The binder covers a surface of an Mss4-like protein from Dictyosteliaceae that consists of an exposed strand edge, a hydrophobic patch beside it, and loops bearing charged side chains. The binder, a 69-residue minibinder, lays its first strand along that edge and its first helix over the patch. All structures and outcomes here are computed, and none is measured in an experiment.

Target sequence: MENDNNNQQPQEEEPQLIEREIEGVTVLPPPFIQDPITNETTIIQKEEAEPAKETRNEEGFLLKTIHCRLCDCKILTPKNAKLVEKQITLINKKQSNTAEDLKYMWFLPDMFQFENIAFTKDVNSTHKYLSCAECEQEVIGIHYIGSKENYVAHDRIIYK

Starting binder: QRRRRRRLRPRLVVRRRRRGGGAGERDYEFTFVDAYGNEYRLTREQFERLFEADFGEEEIRTIIHNLRQ

Computed backbone of the complex, before any changes:
Amino acid sequence: MENDNNNQQPQEEEPQLIEREIEGVTVLPPPFIQDPITNETTIIQKEEAEPAKETRNEEGFLLKTIHCRLCDCKILTPKNAKLVEKQITLINKKQSNTAEDLKYMWFLPDMFQFENIAFTKDVNSTHKYLSCAECEQEVIGIHYIGSKENYVAHDRIIYK
Amino acid sequence: QRRRRRRLRPRLVVRRRRRGGGAGERDYEFTFVDAYGNEYRLTREQFERLFEADFGEEEIRTIIHNLRQ
């Protein structure tokens, strides 16, 4: 489909106006996204203790509020998030070229159930990483594009 | 760790806001943050378009143009 600016041809306005708006938009991210996990990434297998039983009910649904461990921003309140065991590799921004394999996740089927969350660009057309909307210092989870499933890692958050 | 350099990762942000502390209805605030840290408030429709288009340049340009109206 054409989305050229032939309709805004320079009969009346200068092309600069469009270029200035594109310039305002040219601070866009690079046209490509690289998977931050490469064959040179050190992947750490973490041995995680099961989350405390007070974090969930007998069916596994969240009972405490999840906060960012760095800035205390509220991420999730008790609702439809369910504790599951699912091995997911998340990048570690604090250690260069490192990722962690984690297994205790809070599954959330609807991204609009988050209180505060930030999504990255797609990685390999498979997923986006999740981080705290306020500080964005750590990746705390993952959004899968095809299934629209969201997972927040128990190891990367705090409860209140 | 405050980053002094540019080249922040662009991102889409969802925040739930409550008005007057009332229960029940929730207001969402949707934001696009570009690589230089500029924030653009979006409608839900604009957020969903950017989300599905993976921050497509054309969708961003259209949204930015409309915001300046």

Each step makes substitutions in the working design, the best binder so far, and is compared with it.

## Step 1: positions 18 and 47

Q: What do Arg18 to Gln and Phe47 to Pro do to predicted affinity?

A: They reduce it sharply, and the model cannot place the binder reliably. Arg18 has no stable target contact, whereas Phe47 rests on target Phe112 and Phe119. Proline removes that ring and probably disrupts the first helix, though neither substitution is tested alone.

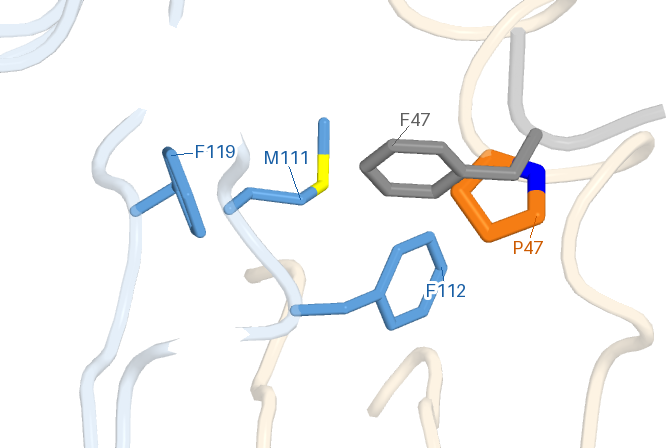
Phe47 to Pro near target Met111, Phe112 and Phe119, with the old side chain gray, the new one orange and target residues blue. Here and below, any dashes link polar atoms that lie close in one sampled model; only those that persist from model to model count as bonds in the text.

## Step 2: position 54

Q: Would passing over Asp54 to Asn mean missing a better binder?

A: No, predicted binding is about the same. This loop residue gives up salt bridges to target Lys121 and Lys128 but keeps its hydrogen bond to the backbone of target Asp122. Relief of repulsion from Asp122 may offset the loss.

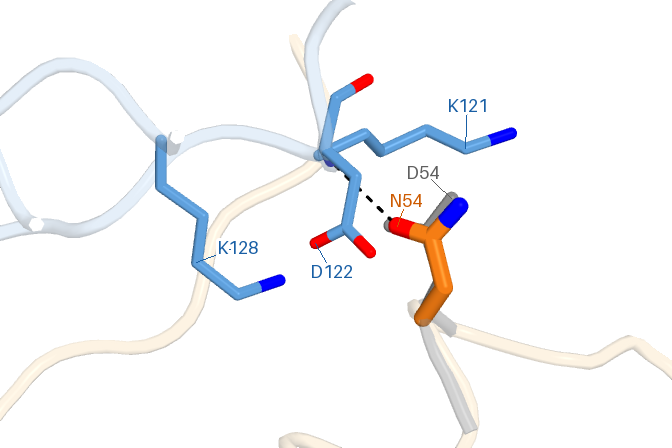
Asp54 to Asn near target Lys121, Asp122 and Lys128.

## Step 3: positions 12 and 60

Q: Judge Leu12 to Glu with Ile60 to Ala: does predicted binding drop?

A: No, it holds steady. Glu12 keeps the strand's backbone bond to target Phe119 and adds salt bridges to target Lys121 and Lys128. Meanwhile Ala60, in the second helix, loses touch with target Leu28, and binder Asp54 loses hydrogen bonds. Gains and losses may cancel.

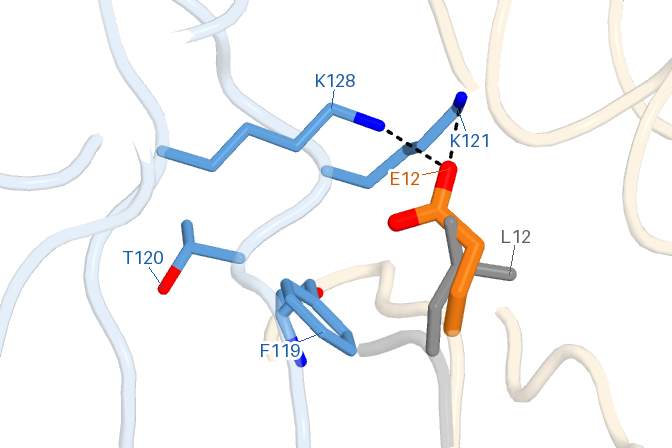
Leu12 to Glu near target Phe119, Lys121 and Lys128.

## Step 4: positions 34 and 60

Q: Is predicted binding preserved with Asp34 to Leu and Ile60 to Val?

A: No, it is reduced. Leu34, in the second strand, only grazes target Val25 to Val27, where aspartate had no lasting contact. Val60 lets go of target Leu28 and brushes Val27. The binder shifts, and the cause is unclear.

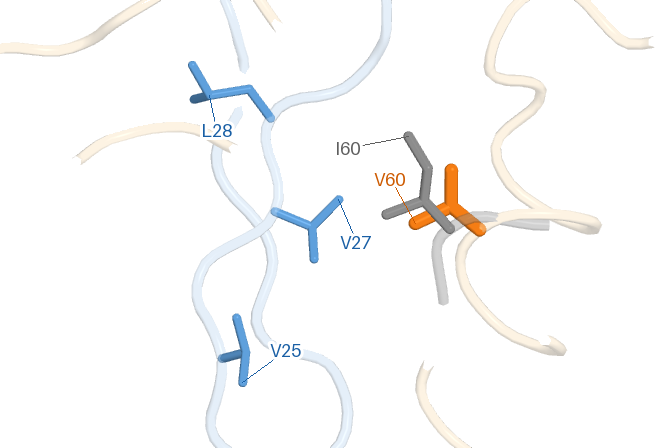
Ile60 to Val near target Val25, Val27 and Leu28.

## Step 5: position 54

Q: How would binding shift if the binder took on Asp54 to Gln?

A: It is predicted to weaken. Gln54 reaches target Ser125 but loses both lysine salt bridges and the bond to target Asp122's backbone. Asparagine is also neutral yet tolerated, so the extra length is the likelier problem.

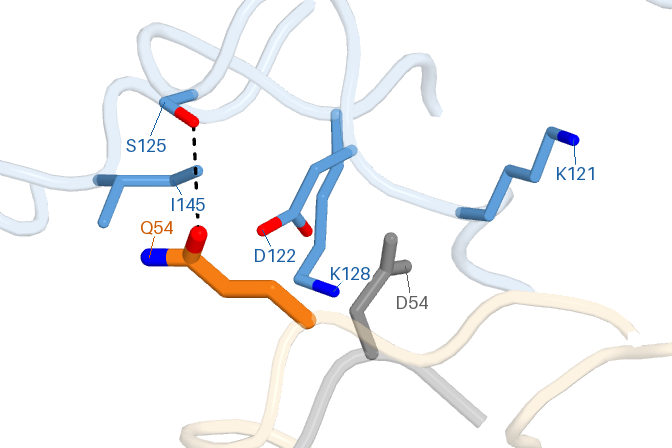
Asp54 to Gln near target Lys121, Asp122, Ser125 and Lys128.

## Step 6: position 15

Q: What does Arg15 to Glu do to predicted affinity?

A: It reduces it. From the first strand, arginine bonds to the backbone of target Ala133 and forms a salt bridge with target Glu134. Glutamate loses both and sets negative charge beside negative charge, which probably explains the decline.

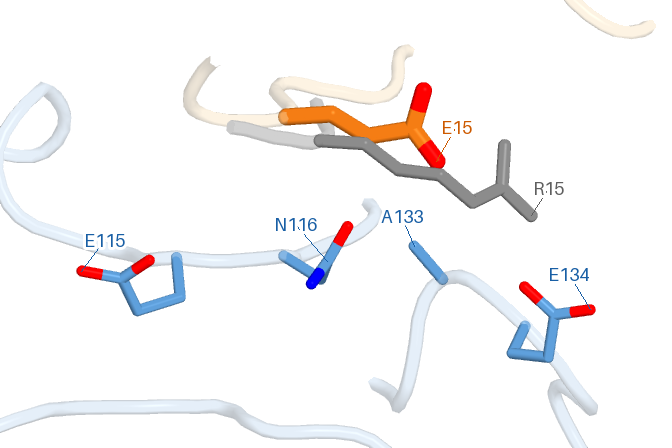
Arg15 to Glu near target Ala133 and Glu134.

## Step 7: positions 52 and 60

Q: Would skipping Glu52 to Asp with Ile60 to Val mean missing a better binder?

A: No, modelled binding barely changes. The shorter Asp52, in the first helix, loses a salt bridge to target Lys148, and Val60 again leaves target Leu28. Neither contact seems essential, which points tentatively to Leu34 as the trouble in step 4.

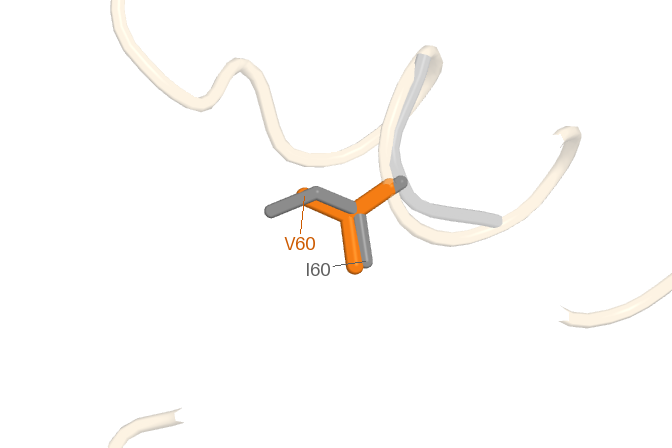
Ile60 to Val, with no target residue near enough to draw.

## Step 8: position 14

Q: Judge Val14 to Ile: does predicted binding drop?

A: No, it climbs, and Ile14 enters the working design. Valine contributes a backbone hydrogen bond to target Ile117. Isoleucine keeps it and also presses against target Phe112, Ile117 and Phe119. Its extra carbon probably fills hydrophobic space while its branched shape still suits a strand. The binder also shifts, bringing its Leu8 and Arg9 against a target loop.

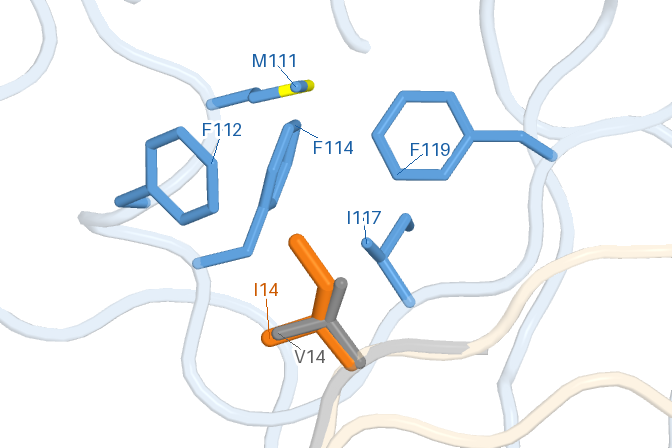
Val14 to Ile near target Phe112, Ile117 and Phe119.

## Step 9: positions 9 and 13

Q: Is predicted binding preserved with Arg9 to Asp and Val13 to Leu?

A: It is preserved and improved, so both join Ile14 in the working design. Loop residue 9 leaves target Phe32 and Gln34 to form a salt bridge with target Lys121. Leu13 covers target Ala118 and Ala133, as valine does, with a larger side chain. Either the charge pairing or fuller packing could be responsible.

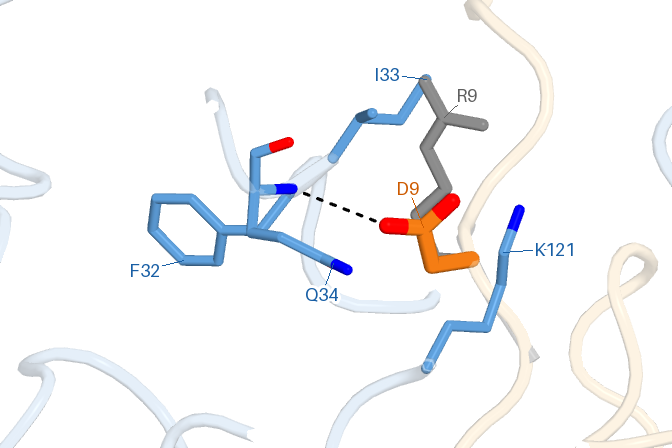
Arg9 to Asp near target Phe32, Gln34 and Lys121.

## Step 10: positions 8 and 32

Q: How would binding shift with Leu8 to Gly and Phe32 to Leu?

A: It is expected to stay about level. Glycine gives up leucine's packing on target Pro29 and Pro31, but binder Asp9 gains a backbone bond to target Phe32, perhaps compensating. The binder's own residue 32 has no stable target contact before or after.

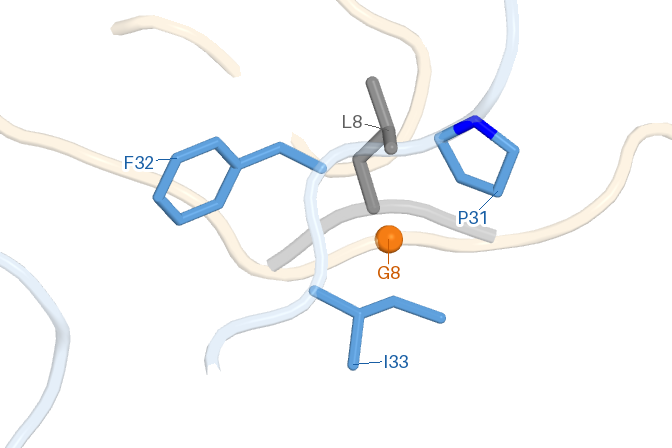
Leu8 to Gly near target Pro31, Phe32 and Ile33.

## Step 11: positions 28 and 51

Q: What do Tyr28 to Phe and Phe51 to Met do to predicted affinity?

A: They reduce it. Residue 28, in the second strand, goes from skimming the target to lying against its Glu115. Met51, in the first helix, keeps phenylalanine's target partners: Met111, Phe119, Lys128 and His143. Binder Asp54 loses its bonds to target Asp122 and Lys128, but this step cannot separate the two substitutions.

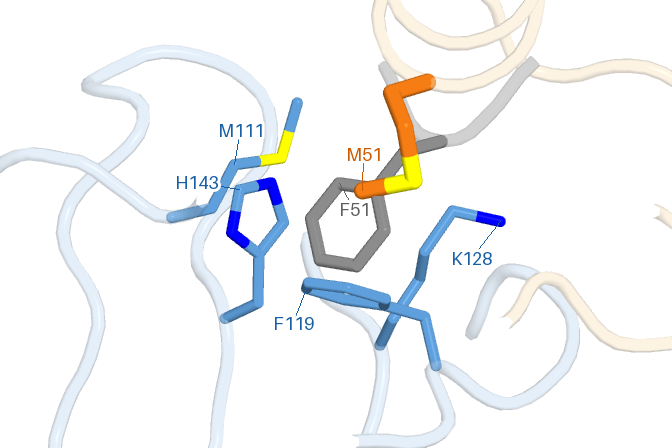
Phe51 to Met near target Met111, Phe119, Lys128 and His143.

## Step 12: position 51

Q: Would leaving out Phe51 to Met, taken alone, mean missing a better binder?

A: No, predicted binding declines, so this substitution suffices to do harm. Methionine touches the same target residues, but a flexible chain probably fills the site less well than a flat ring. Binder Pro10 also slips off target Lys121, and binder Asp54 loses its bond to target Asp122.

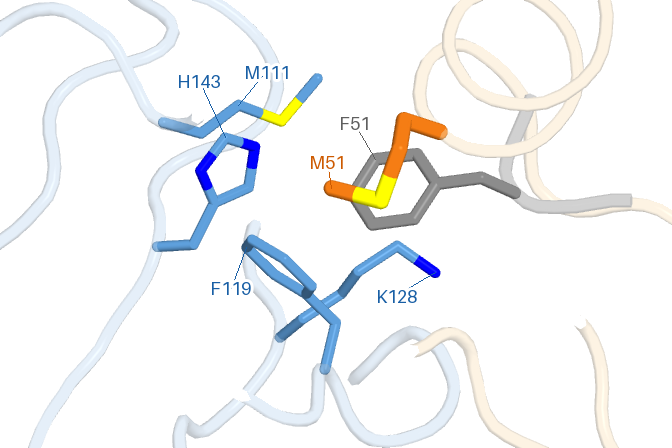
Phe51 to Met among target Met111, Phe119, Lys128 and His143.

## Step 13: positions 51 and 57

Q: Judge Phe51 to Met with Glu57 to Pro: does predicted binding drop?

A: Yes, it drops. Residue 57, in the second helix, has no steady hold on the target in either form. Met51 keeps its neighbours while the same Pro10 and Asp54 contacts disappear, consistent with methionine being the cause.

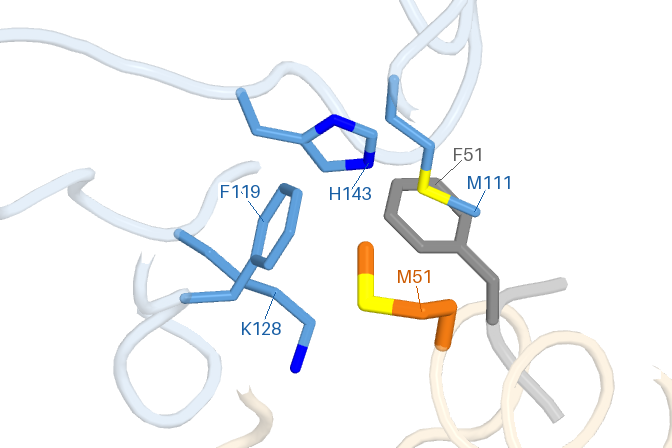
Phe51 to Met beside target Met111, Phe119, Lys128 and His143.

## Step 14: position 7

Q: Is predicted binding preserved with Arg7 to Pro?

A: Yes, essentially. This loop residue leaves target Pro15 and only brushes target Phe32, while binder Leu8 moves from target Pro29 to Phe32. The loop seems able to settle in several ways.

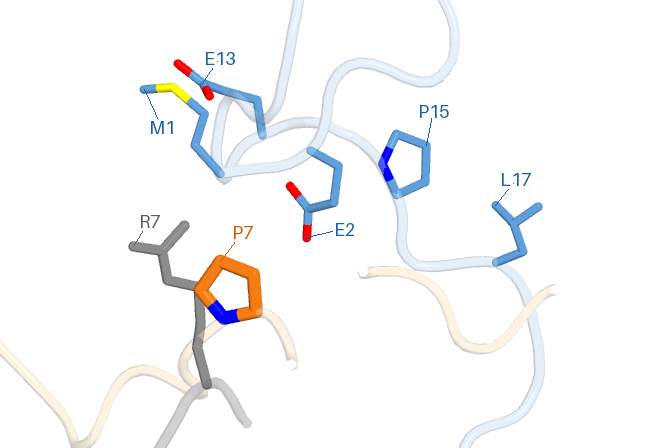
Arg7 to Pro near target Glu13, Pro15 and Leu17.

## Step 15: positions 16 and 28

Q: How would binding shift with Arg16 to His and Tyr28 to Trp?

A: It is predicted to change little. His16, in the first strand, keeps the backbone pairing with target Glu115 and replaces a salt bridge to it with a hydrogen bond. Trp28 bonds to the backbone of target Phe114, which tyrosine only grazes. The exchange appears roughly even.

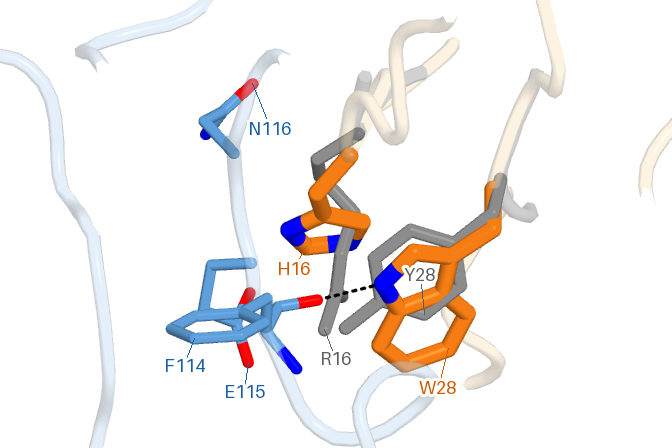
Arg16 to His and Tyr28 to Trp near target Phe114, Glu115 and Asn116.

## Step 16: positions 7 and 9

Q: What do Arg7 to Ile and Asp9 to Tyr do to predicted affinity?

A: They reduce it. Ile7 loses contact with target Pro15, and Tyr9 abandons the salt bridge with target Lys121 to lie against target Ile33 and Gln34. Since step 14 loses the Pro15 contact harmlessly, position 9 is the likelier cause.

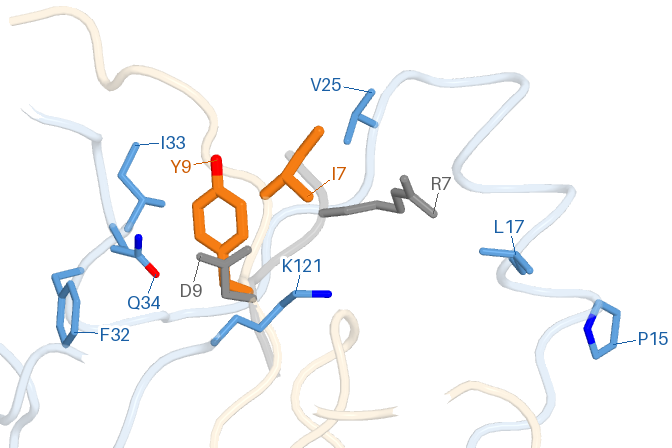
Arg7 to Ile and Asp9 to Tyr near target Pro15, Ile33, Gln34 and Lys121.

## What the target wants

The best design comes from step 9 and carries Arg9 to Asp, Val13 to Leu and Val14 to Ile. It is predicted to bind far better than the start, with a confidently modelled interface.

Final binder: QRRRRRRLDPRLLIRRRRRGGGAGERDYEFTFVDAYGNEYRLTREQFERLFEADFGEEEIRTIIHNLRQ

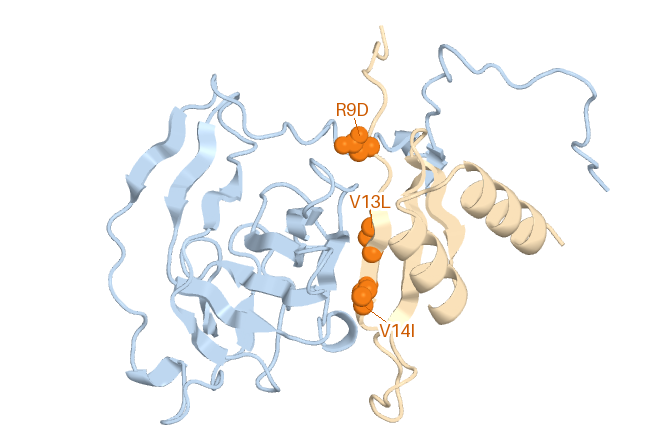
The final complex, target pale blue and binder pale orange, with side chains that differ from the start as orange spheres.

The predictions favor a binder strand whose residues 12, 14 and 16 pair with the backbone of target Phe119, Ile117 and Glu115. Binder Ile14, Phe47 and Phe51 cover the hydrophobic patch around target Met111, Phe112 and Phe119, with isoleucine preferred to valine at 14 and an aromatic ring to methionine at 51.

Around that core, they favor binder Asp9 facing target Lys121 together with Leu13 over target Ala118 and Ala133, and a short polar side chain, Asp or Asn, at binder position 54. Binder positions 7, 8, 52 and 60 appear more forgiving. The predictions argue against glutamate at 15 and glutamine at 54 and, from paired substitutions only, against proline at 47, leucine at 34 and tyrosine at 9.